Scientist: What is the target?

Colleague: A DUF2087 domain-containing protein from unclassified Chloroflexota, possibly just one domain of it. The site spans helices, strands and loops, mixing charged side chains with a small nonpolar patch.

Scientist: The target sequence is MARLAPTPEEAKTLRSYLVDGRLTTIPAHEKKRRIVLRFLLERVFTEDRDYPEKEVNQRLALFHPDVASLRRYLVDGGHADREGGTYRRRGFRPEAPPTGT

The starting antibody Fv is VH: DVQLQESGPSLVKPSQTLSLTCSVTGDSITNNLWSWIRKFPGNRLEYMGYVVSDGLTIYNPSLKSRISITRDTSKNQYYLDLNSVTTEDTATYYCANLLLDYWGQGTLVTVSA VL: DIVLTQSPATLSVTPGNSVSLSCRASQSISDNLHWYQQKSHESPRLLIKYASERESGIPSRFRGRGRGTRFRLSINSVETEDFGMYFCQQEYGAVFTFGGGTKLEIK

Structure prediction before any mutation:
């Protein structure tokens, strides 16, 4: 699956908040928080389908234990929709192009 | 179906550690995030915290220095430890999943000299 | 901390009549508000999640509404099995809190 490469400034933010694949804290600053949420979105919602909240919690928990705040931020920030106890990613990312030879 | 059952002492002395076990049946403990909640005399409910995996927890700040929630996947159990209890910790203690749609029956713990 | 204030503390009703229970939050919590029923000597039972989404197996006479700071739980045509305590709970942040409860009792 292809992921859009972060800008240099976005990569700096990600390096400061991610240690050993885990989010050390949820950024208080909205601009930095959106960078982190986009990173999580791509890794939690890997398929274009509905995700039960239990599954969303399990996947988010790999990154940070405060799954309730992360779910709220993902919905409030317009990254995912929630309905009937399920979540759906907005704007699913296209697959990576094949590696050229 | 998932079932939760609290176990532990019904009487604890002040300054001691209150230790409770939640036994989970009908699913693996790794398939949920697991909470402790308590109800005080007078029907006030307090969310105590939850555990995701080893070392990954969220605790109510009012309990932060006294609370530990852990799990043992081989026994399919998770635990509450509450240090330095006082009579104000007298309550019915519930285990539940994070979403609070599965609850144990509750166990009354009295803290008394 | 987010304080949830429930009113009234006690609500007396004759079976067959309808009631509405109030929960007010000290700050906006969007729709991150859940409702529970607790009967004597039982554990709490989830009724409504996210202000208005009825949990599986909950009768349609239970309806939730609200957003922001003001939330209500309605019970149309109260049945004898509905008497007990009702609690609201917020899931807006890491630290969840409950309201003080409303006791629904027979008039």
């Amino acid at each position: 699956m292809a992921r859009l490469a972060p800008t240099p400034e976005e990569a700096k933010t990600l390096r400061s908040y991610l240690v050993d694949g885990r989010l050390t804290t949820i950024p208080a600053h909205e601009k930095k928080r959106r960078i982190v949420l986009r990173f999580l979105l791509e890794r939690v919602f890997t398929e274009d389908r509905d995700y039960p909240e239990k599954e969303v919690n399990q996947r988010l928990a790999l990154f940070h234990p405060d799954v309730a705040s992360l779910r709220r931020y993902l919905v409030d920030g317009g990254h995912a929709d929630r309905e009937g106890g399920t979540y759906r990613r907005r704007g699913f990312r296209p697959e990576a192009p094949p590696t050229g030879t | 179906d998932v079932q939760l059952q609290e176990s532990g002492p019904s009487l604890v002395k002040p300054s001691q550690t209150l230790s409770l076990t939640c036994s989970v049946t009908g699913d693996s403990i790794t398939n949920n995030l697991w909470s402790w909640i308590r109800k005080f005399p007078g029907n006030r409910l307090e969310y105590m915290g939850y555990v995701v995996s080893d070392g990954l927890t969220i605790y109510n700040p009012s309990l932060k220095s006294r609370i530990s929630i852990t799990r043992d996947t081989s026994k399919n159990q998770y635990y509450l430890d509450l240090n330095s209890v006082t009579t104000e910790d007298t309550a019915t203690y519930y285990c539940a999943n994070l979403l609070l749609d599965y609850w144990g029956q509750g166990t009354l713990v009295t803290v008394s000299a | 901390d987010i304080v949830l204030t429930q009113s009234p503390a006690t609500l007396s009703v004759t079976p067959g009549n309808s009631v509405s229970l109030s929960c007010r939050a000290s700050q906006s919590i969007s729709d991150n508000l859940h409702w529970y029923q607790q009967k004597s000597h039982e554990s709490p039972r989830l009724l409504i999640k996210y202000a208005s989404e009825r949990e599986s197996g909950i009768p349609s006479r239970f309806r939730g509404r609200g957003r922001g700071t003001r939330f209500r739980l309605s019970i149309n045509s109260v049945e004898t099995e509905d008497f007990g305590m009702y609690f609201c709970q917020q899931e807006y942040g890491a630290v969840f809190t409950f309201g003080g409860g409303t006791k629904l009792e027979i008039k």

How do they meet?

Colleague: Numbering runs sequentially along each chain; antibody residues are marked heavy or light, and the rest are the target's. The heavy chain covers Lys54, Gln58, Pro65 and Val67, while the light chain reaches Glu53, Arg71, Arg72 and Arg82. All structures and binding effects here are computed estimates, untested by experiment.

Scientist: With this as the template, what does light A94H do?

Colleague: Predicted binding is weaker. In CDR-L3, alanine grazes Asp66 and Ser69, whereas histidine hydrogen-bonds to Asp66. Its bulk or desolvation may cost more than the bond returns.

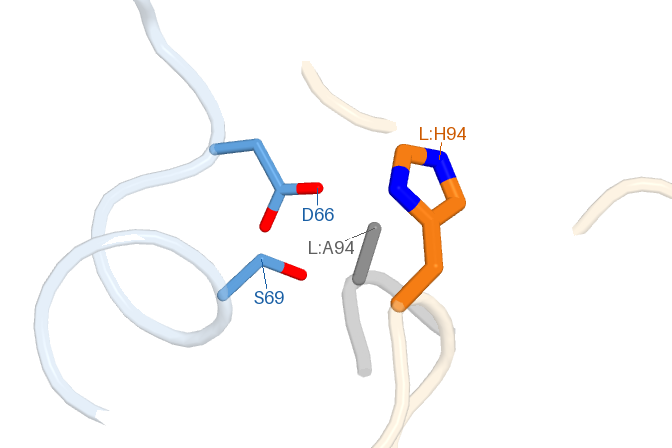
Light A94H near Asp66 and Ser69, with the old side chain gray, the new one orange and target residues blue. These views use one predicted model apiece and draw its polar contacts as dashes; only those that persist from model to model count as bonds in the text.

Scientist: What about heavy N32F with light D31E and G93P?

Colleague: That design is predicted to bind much more weakly. In the template, heavy Asn32 rests against Lys54, light Asp31 forms a salt bridge with Arg82, and light Gly93 skims Ala68 and Ser69. No reliable pose emerges, so the new contacts are unknown and no single mutation can be blamed.

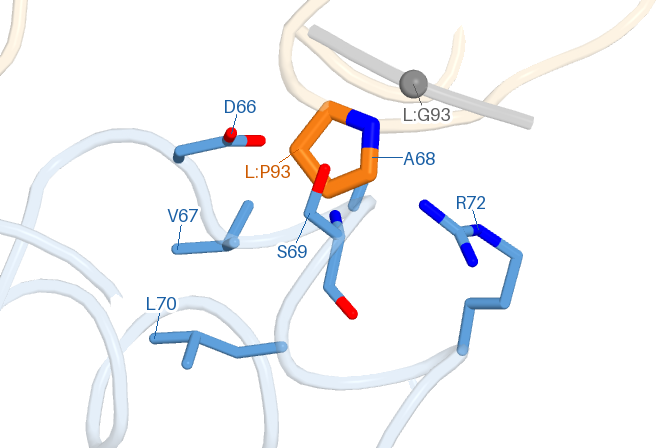
Light G93P, overlaid on the template's pose, near Ala68, Ser69 and Arg72.

Scientist: And heavy L98M?

Colleague: Predicted binding is essentially unchanged. The CDR-H3 leucine brushes Asn57, Val67 and Arg71; flexible methionine settles against Val67 without evident benefit. The template stays.

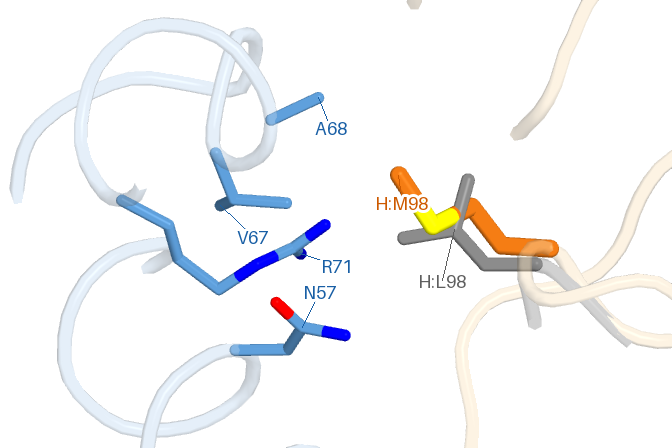
Heavy L98M beside Asn57, Val67 and Arg71.

Scientist: Heavy L33S and Y50L together?

Colleague: Predicted binding is far weaker. Heavy Leu33 covers Val67, and heavy Tyr50 lies against Pro65, hydrogen-bonding to its backbone. The new pose is uncertain, but smaller side chains plausibly leave this patch uncovered, and leucine cannot supply that bond.

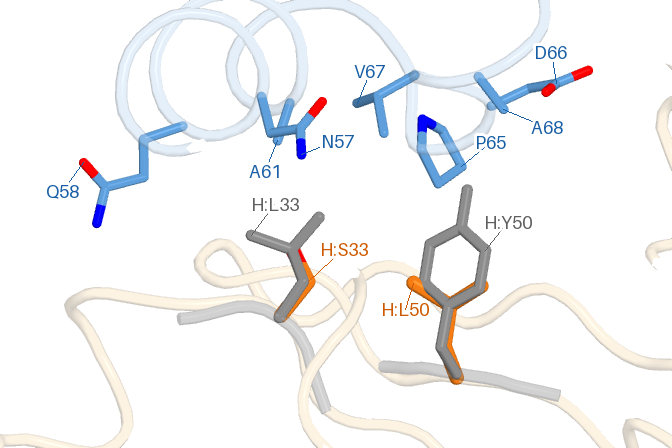
Heavy Y50L and L33S, overlaid on the template's pose, near Pro65 and Val67.

Scientist: How does heavy L99H with light Y50W fare?

Colleague: It is predicted to bind much more weakly. Heavy Leu99 contacts Glu53, while light Tyr50 hydrogen-bonds to Glu53 and Tyr87 and leans on Arg82. Tryptophan lacks that hydroxyl, a possible cause, though the pose is unresolved and histidine may contribute.

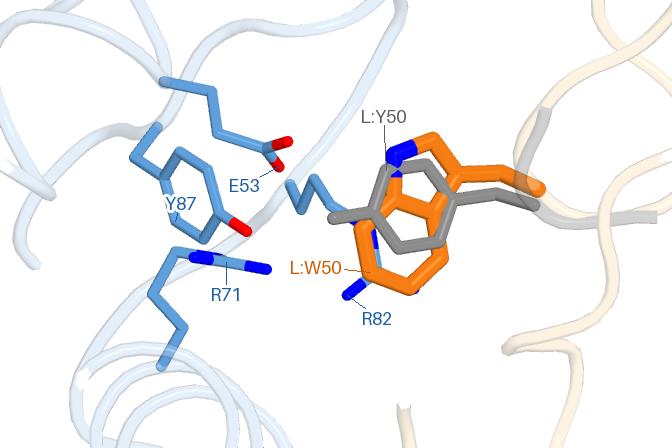
Light Y50W, overlaid on the template's pose, among Glu53, Arg82 and Tyr87.

Scientist: Heavy N31Q with light Y92D?

Colleague: Weaker binding is predicted, with no dependable pose. Heavy Asn31 makes backbone hydrogen bonds with Lys54 and Gln58. Light Tyr92 makes one with Arg72 and also packs against it. Aspartate complements arginine's charge but may not replace the ring's broad surface.

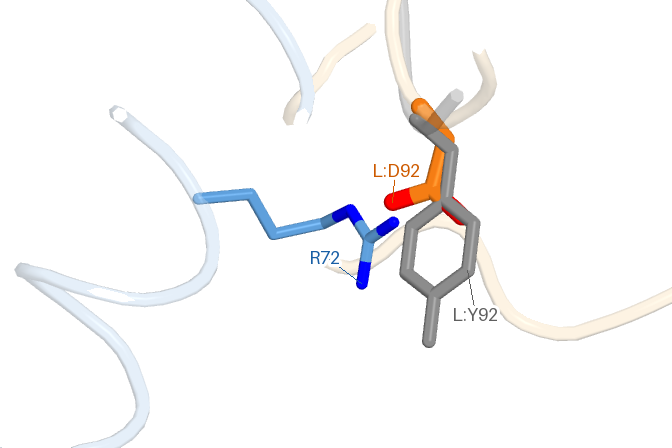
Light Y92D beside Arg72.

Scientist: Suppose we combine heavy Y50F and light G93A.

Colleague: Predicted binding becomes much weaker, and the pose is unclear. Phenylalanine lacks the hydroxyl that bonds to Pro65's backbone, and alanine adds a methyl near Ala68 and Ser69. Either could matter.

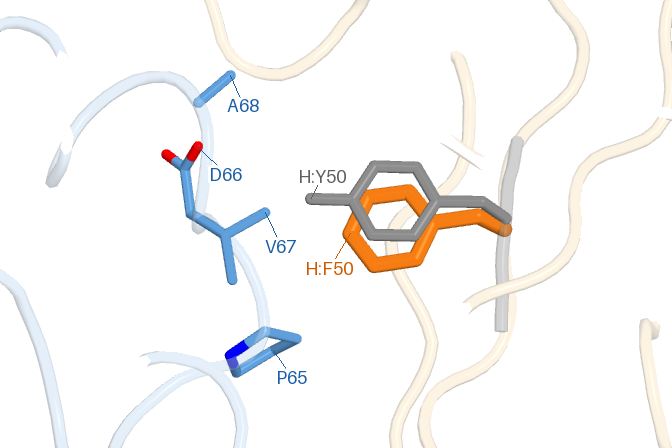
Heavy Y50F, overlaid on the template's pose, near Pro65 and Asp66.

Scientist: Light Y92G alone?

Colleague: The design is predicted to bind far more weakly. No trustworthy pose remains, but this mutation isolates the tyrosine. Its packing against Arg72 probably matters, and glycine may also loosen the loop.

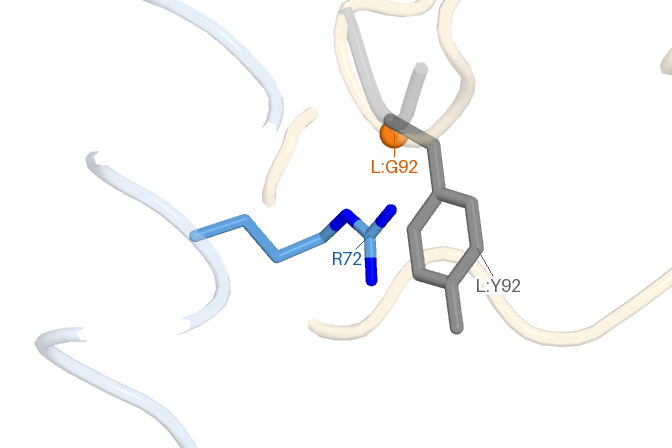
Light Y92G, overlaid on the template's pose, beside Arg72.

Scientist: What happens with heavy T57V?

Colleague: Predicted binding is weaker. This CDR-H2 threonine only grazes Pro65, and valine, which replaces its hydroxyl with a methyl, gives no settled pose. The contacts don't explain the loss.

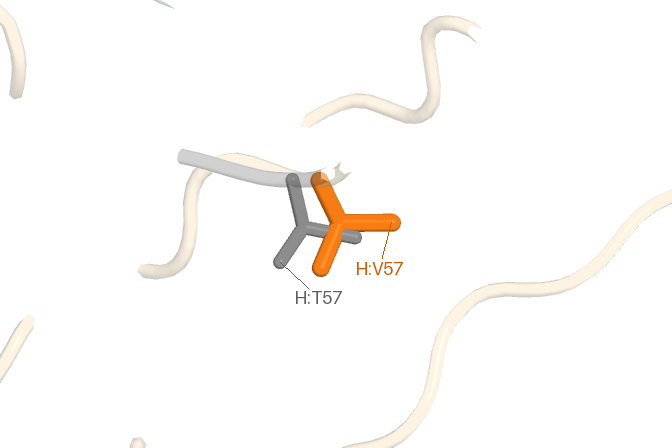
Heavy T57V, with no target residue close enough to draw.

Scientist: And light Y50I with light E53I?

Colleague: Much weaker binding is predicted. Isoleucines cannot reproduce light Tyr50's hydrogen bonds to Glu53 and Tyr87, or light Glu53's to the Gly84 backbone. The pose is uncertain, but CDR-L2 seems to need polar groups here.

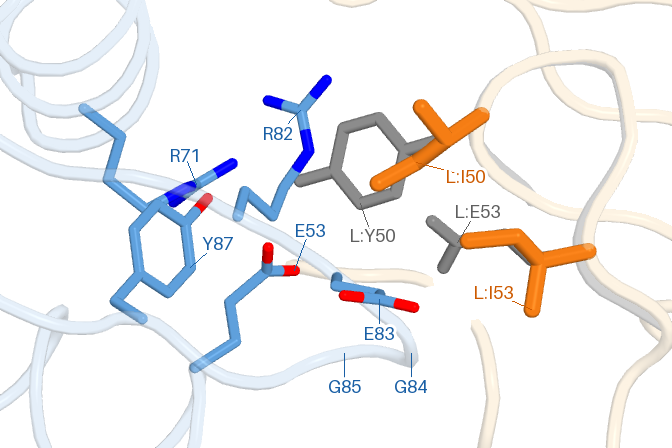
Light Y50I and E53I, overlaid on the template's pose, near Glu53, Gly84 and Tyr87.

Scientist: Heavy N31S with light S30G and G93E?

Colleague: This design is predicted to bind more tightly and becomes the template. Heavy Ser31 keeps the backbone bonds with Lys54 and Gln58. Light Gly30 gives up serine's faint contact with Asp76, and light Glu93 skims Ser69 and Arg72. Negative charge near that arginine may help, though the three effects can't be separated.

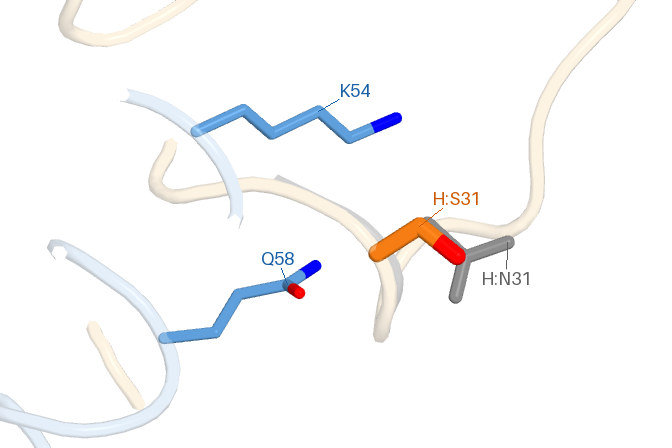
Heavy N31S beside Lys54 and Gln58.

Scientist: From there, heavy S31D and Y50R with light K49L?

Colleague: Predicted binding is far weaker, without a reliable pose. In the template, heavy Ser31 bonds with Lys54 and Gln58, heavy Tyr50 bonds with Pro65, and light Lys49, in the framework, brushes Gly85. Charged arginine may suit the proline patch poorly, but all three mutations are suspects.

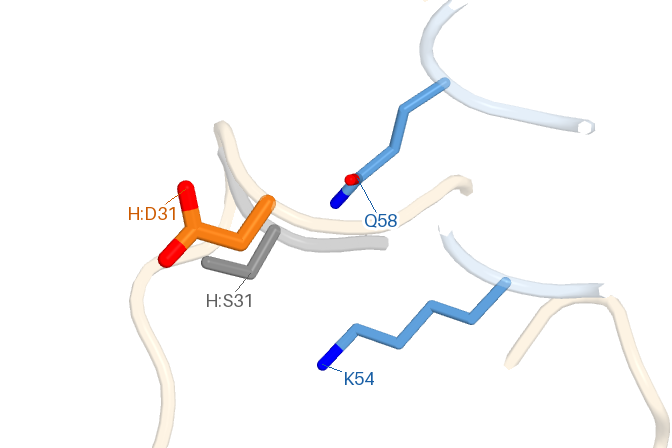
Heavy S31D, overlaid on the template's pose, near Lys54 and Gln58.

Scientist: Heavy D54I and L99Q?

Colleague: Predicted binding is stronger, so both enter the template. Heavy position 54 has no steady contact before or after. Heavy Gln99 trades leucine's packing on Glu53 for light contact with Glu53, Lys54 and Asn57, polar neighbors that may suit an amide. Elsewhere, heavy Thr30 gains a backbone bond with Gln58 and heavy Leu33 meets Asn57, while light Glu53 loses a bond to Gly85's backbone.

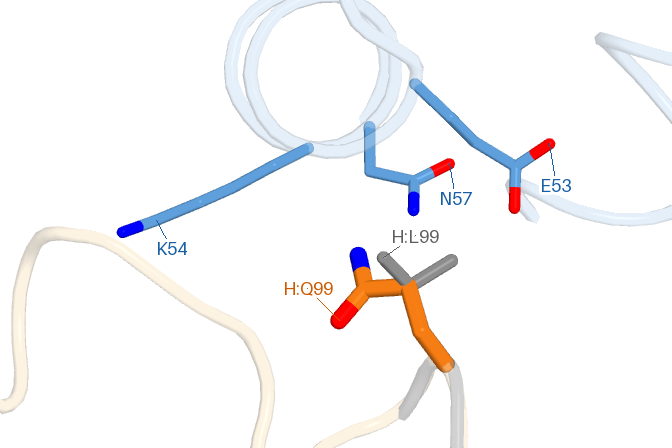
Heavy L99Q beside Glu53, Lys54 and Asn57.

Scientist: What of heavy Y50F and L56F with light D31S?

Colleague: The combination is predicted to bind more weakly. Heavy Phe56 packs against Arg22, Phe63, His64 and Pro65, where leucine made only glancing contacts. But heavy Phe50 touches Pro65 without the hydrogen bond, and light Ser31 loses the Arg82 salt bridge. Those losses may outweigh the added packing.

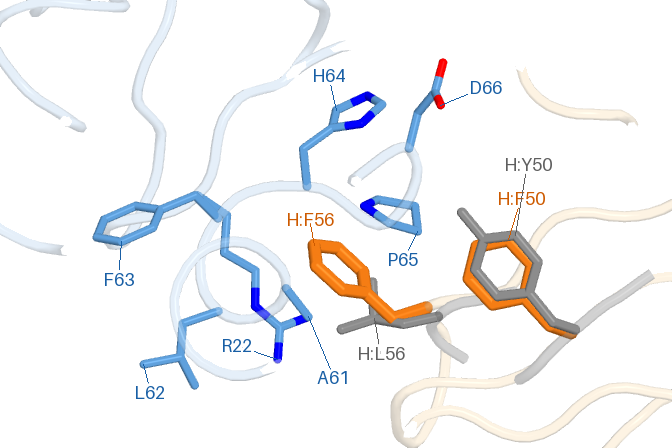
Heavy L56F and Y50F near Arg22, Phe63, His64 and Pro65.

Scientist: Heavy Q99L with light E93G?

Colleague: Predicted binding is weaker with these two reversions. Heavy Leu99 packs against Glu53 and Lys54, while light Gly93 loses glutamate's slight contact with Ser69 and Arg72. At least one of the polar residues apparently helps.

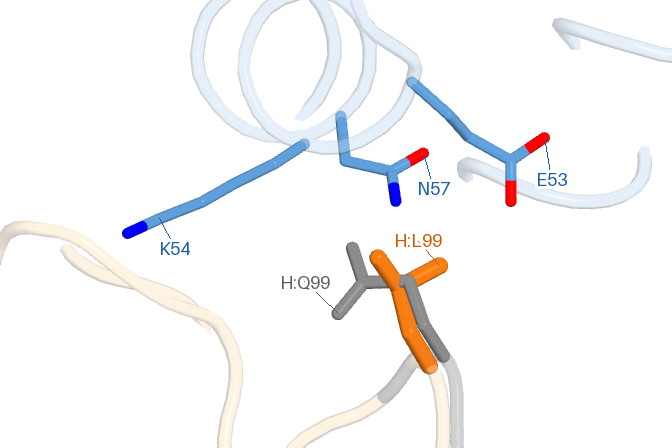
Heavy Q99L beside Glu53, Lys54 and Asn57.

Scientist: How about heavy L98F?

Colleague: It is predicted to bind about as well, so the template keeps leucine. Phenylalanine retains the Asn57 contact and adds Val67, and heavy Ile54 now meets Leu62. As with methionine, extra packing brings no clear return.

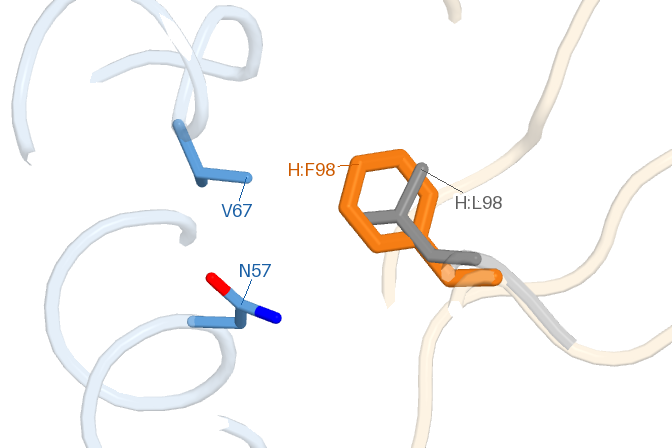
Heavy L98F beside Asn57 and Val67.

Scientist: And light A94P?

Colleague: It is predicted to bind more tightly, and the mutation is kept. Proline packs against Asp66, which alanine only brushed, although heavy Leu33 loses its Asn57 contact. Given histidine's earlier result, a compact, rigid residue may fit here better than a larger hydrogen-bonding one.

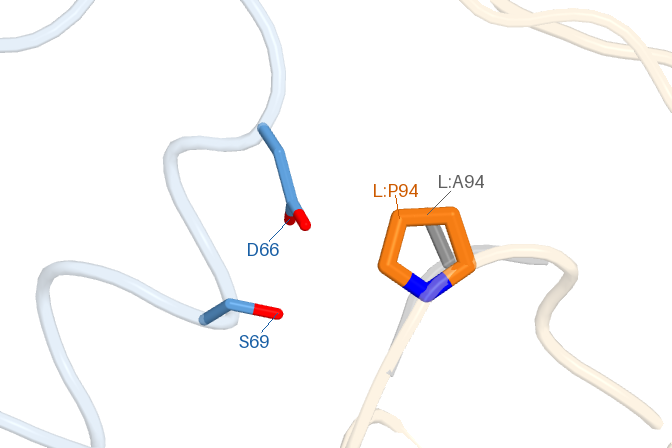
Light A94P near Asp66 and Ser69.

Scientist: Which design is best overall?

Colleague: That one, carrying heavy N31S, D54I and L99Q and light S30G, G93E and A94P. Its modeled interface is confident, and predicted binding is much stronger than at the start.

Its sequences are VH: DVQLQESGPSLVKPSQTLSLTCSVTGDSITSNLWSWIRKFPGNRLEYMGYVVSIGLTIYNPSLKSRISITRDTSKNQYYLDLNSVTTEDTATYYCANLQLDYWGQGTLVTVSA VL: DIVLTQSPATLSVTPGNSVSLSCRASQSIGDNLHWYQQKSHESPRLLIKYASERESGIPSRFRGRGRGTRFRLSINSVETEDFGMYFCQQEYEPVFTFGGGTKLEIK

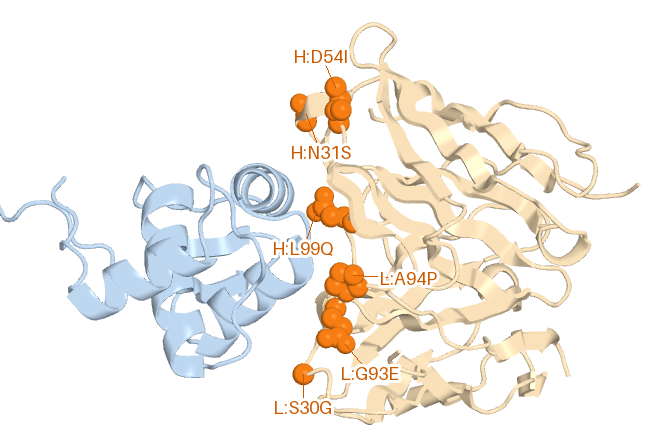
The final complex, with the target pale blue, the binder pale orange and side chains that differ from the start as orange spheres.

Scientist: So what does this target want from a binder?

Colleague: The predictions favor tyrosine at light 92 against Arg72 and a compact proline at light 94 against Asp66. They also favor keeping the hydrogen-bonding tyrosines at heavy 50, by Pro65, and light 50, by Glu53 and Tyr87, though those were only changed alongside other residues.

Acidic heavy Asp27, light Asp31 and light Glu91 pair with Lys54, Arg82 and Arg71, while nonpolar heavy Leu33, heavy Val52, heavy Ile58 and light Phe96 cover Ala61, Pro65, Val67 and Ala68. At the edges, the pairing of heavy Gln99 and light Glu93 is preferred to leucine and glycine.

The predictions argue against stripping those tyrosines, histidine at light 94 and valine at heavy 57. Extra contact alone, as at heavy 98, need not strengthen predicted binding.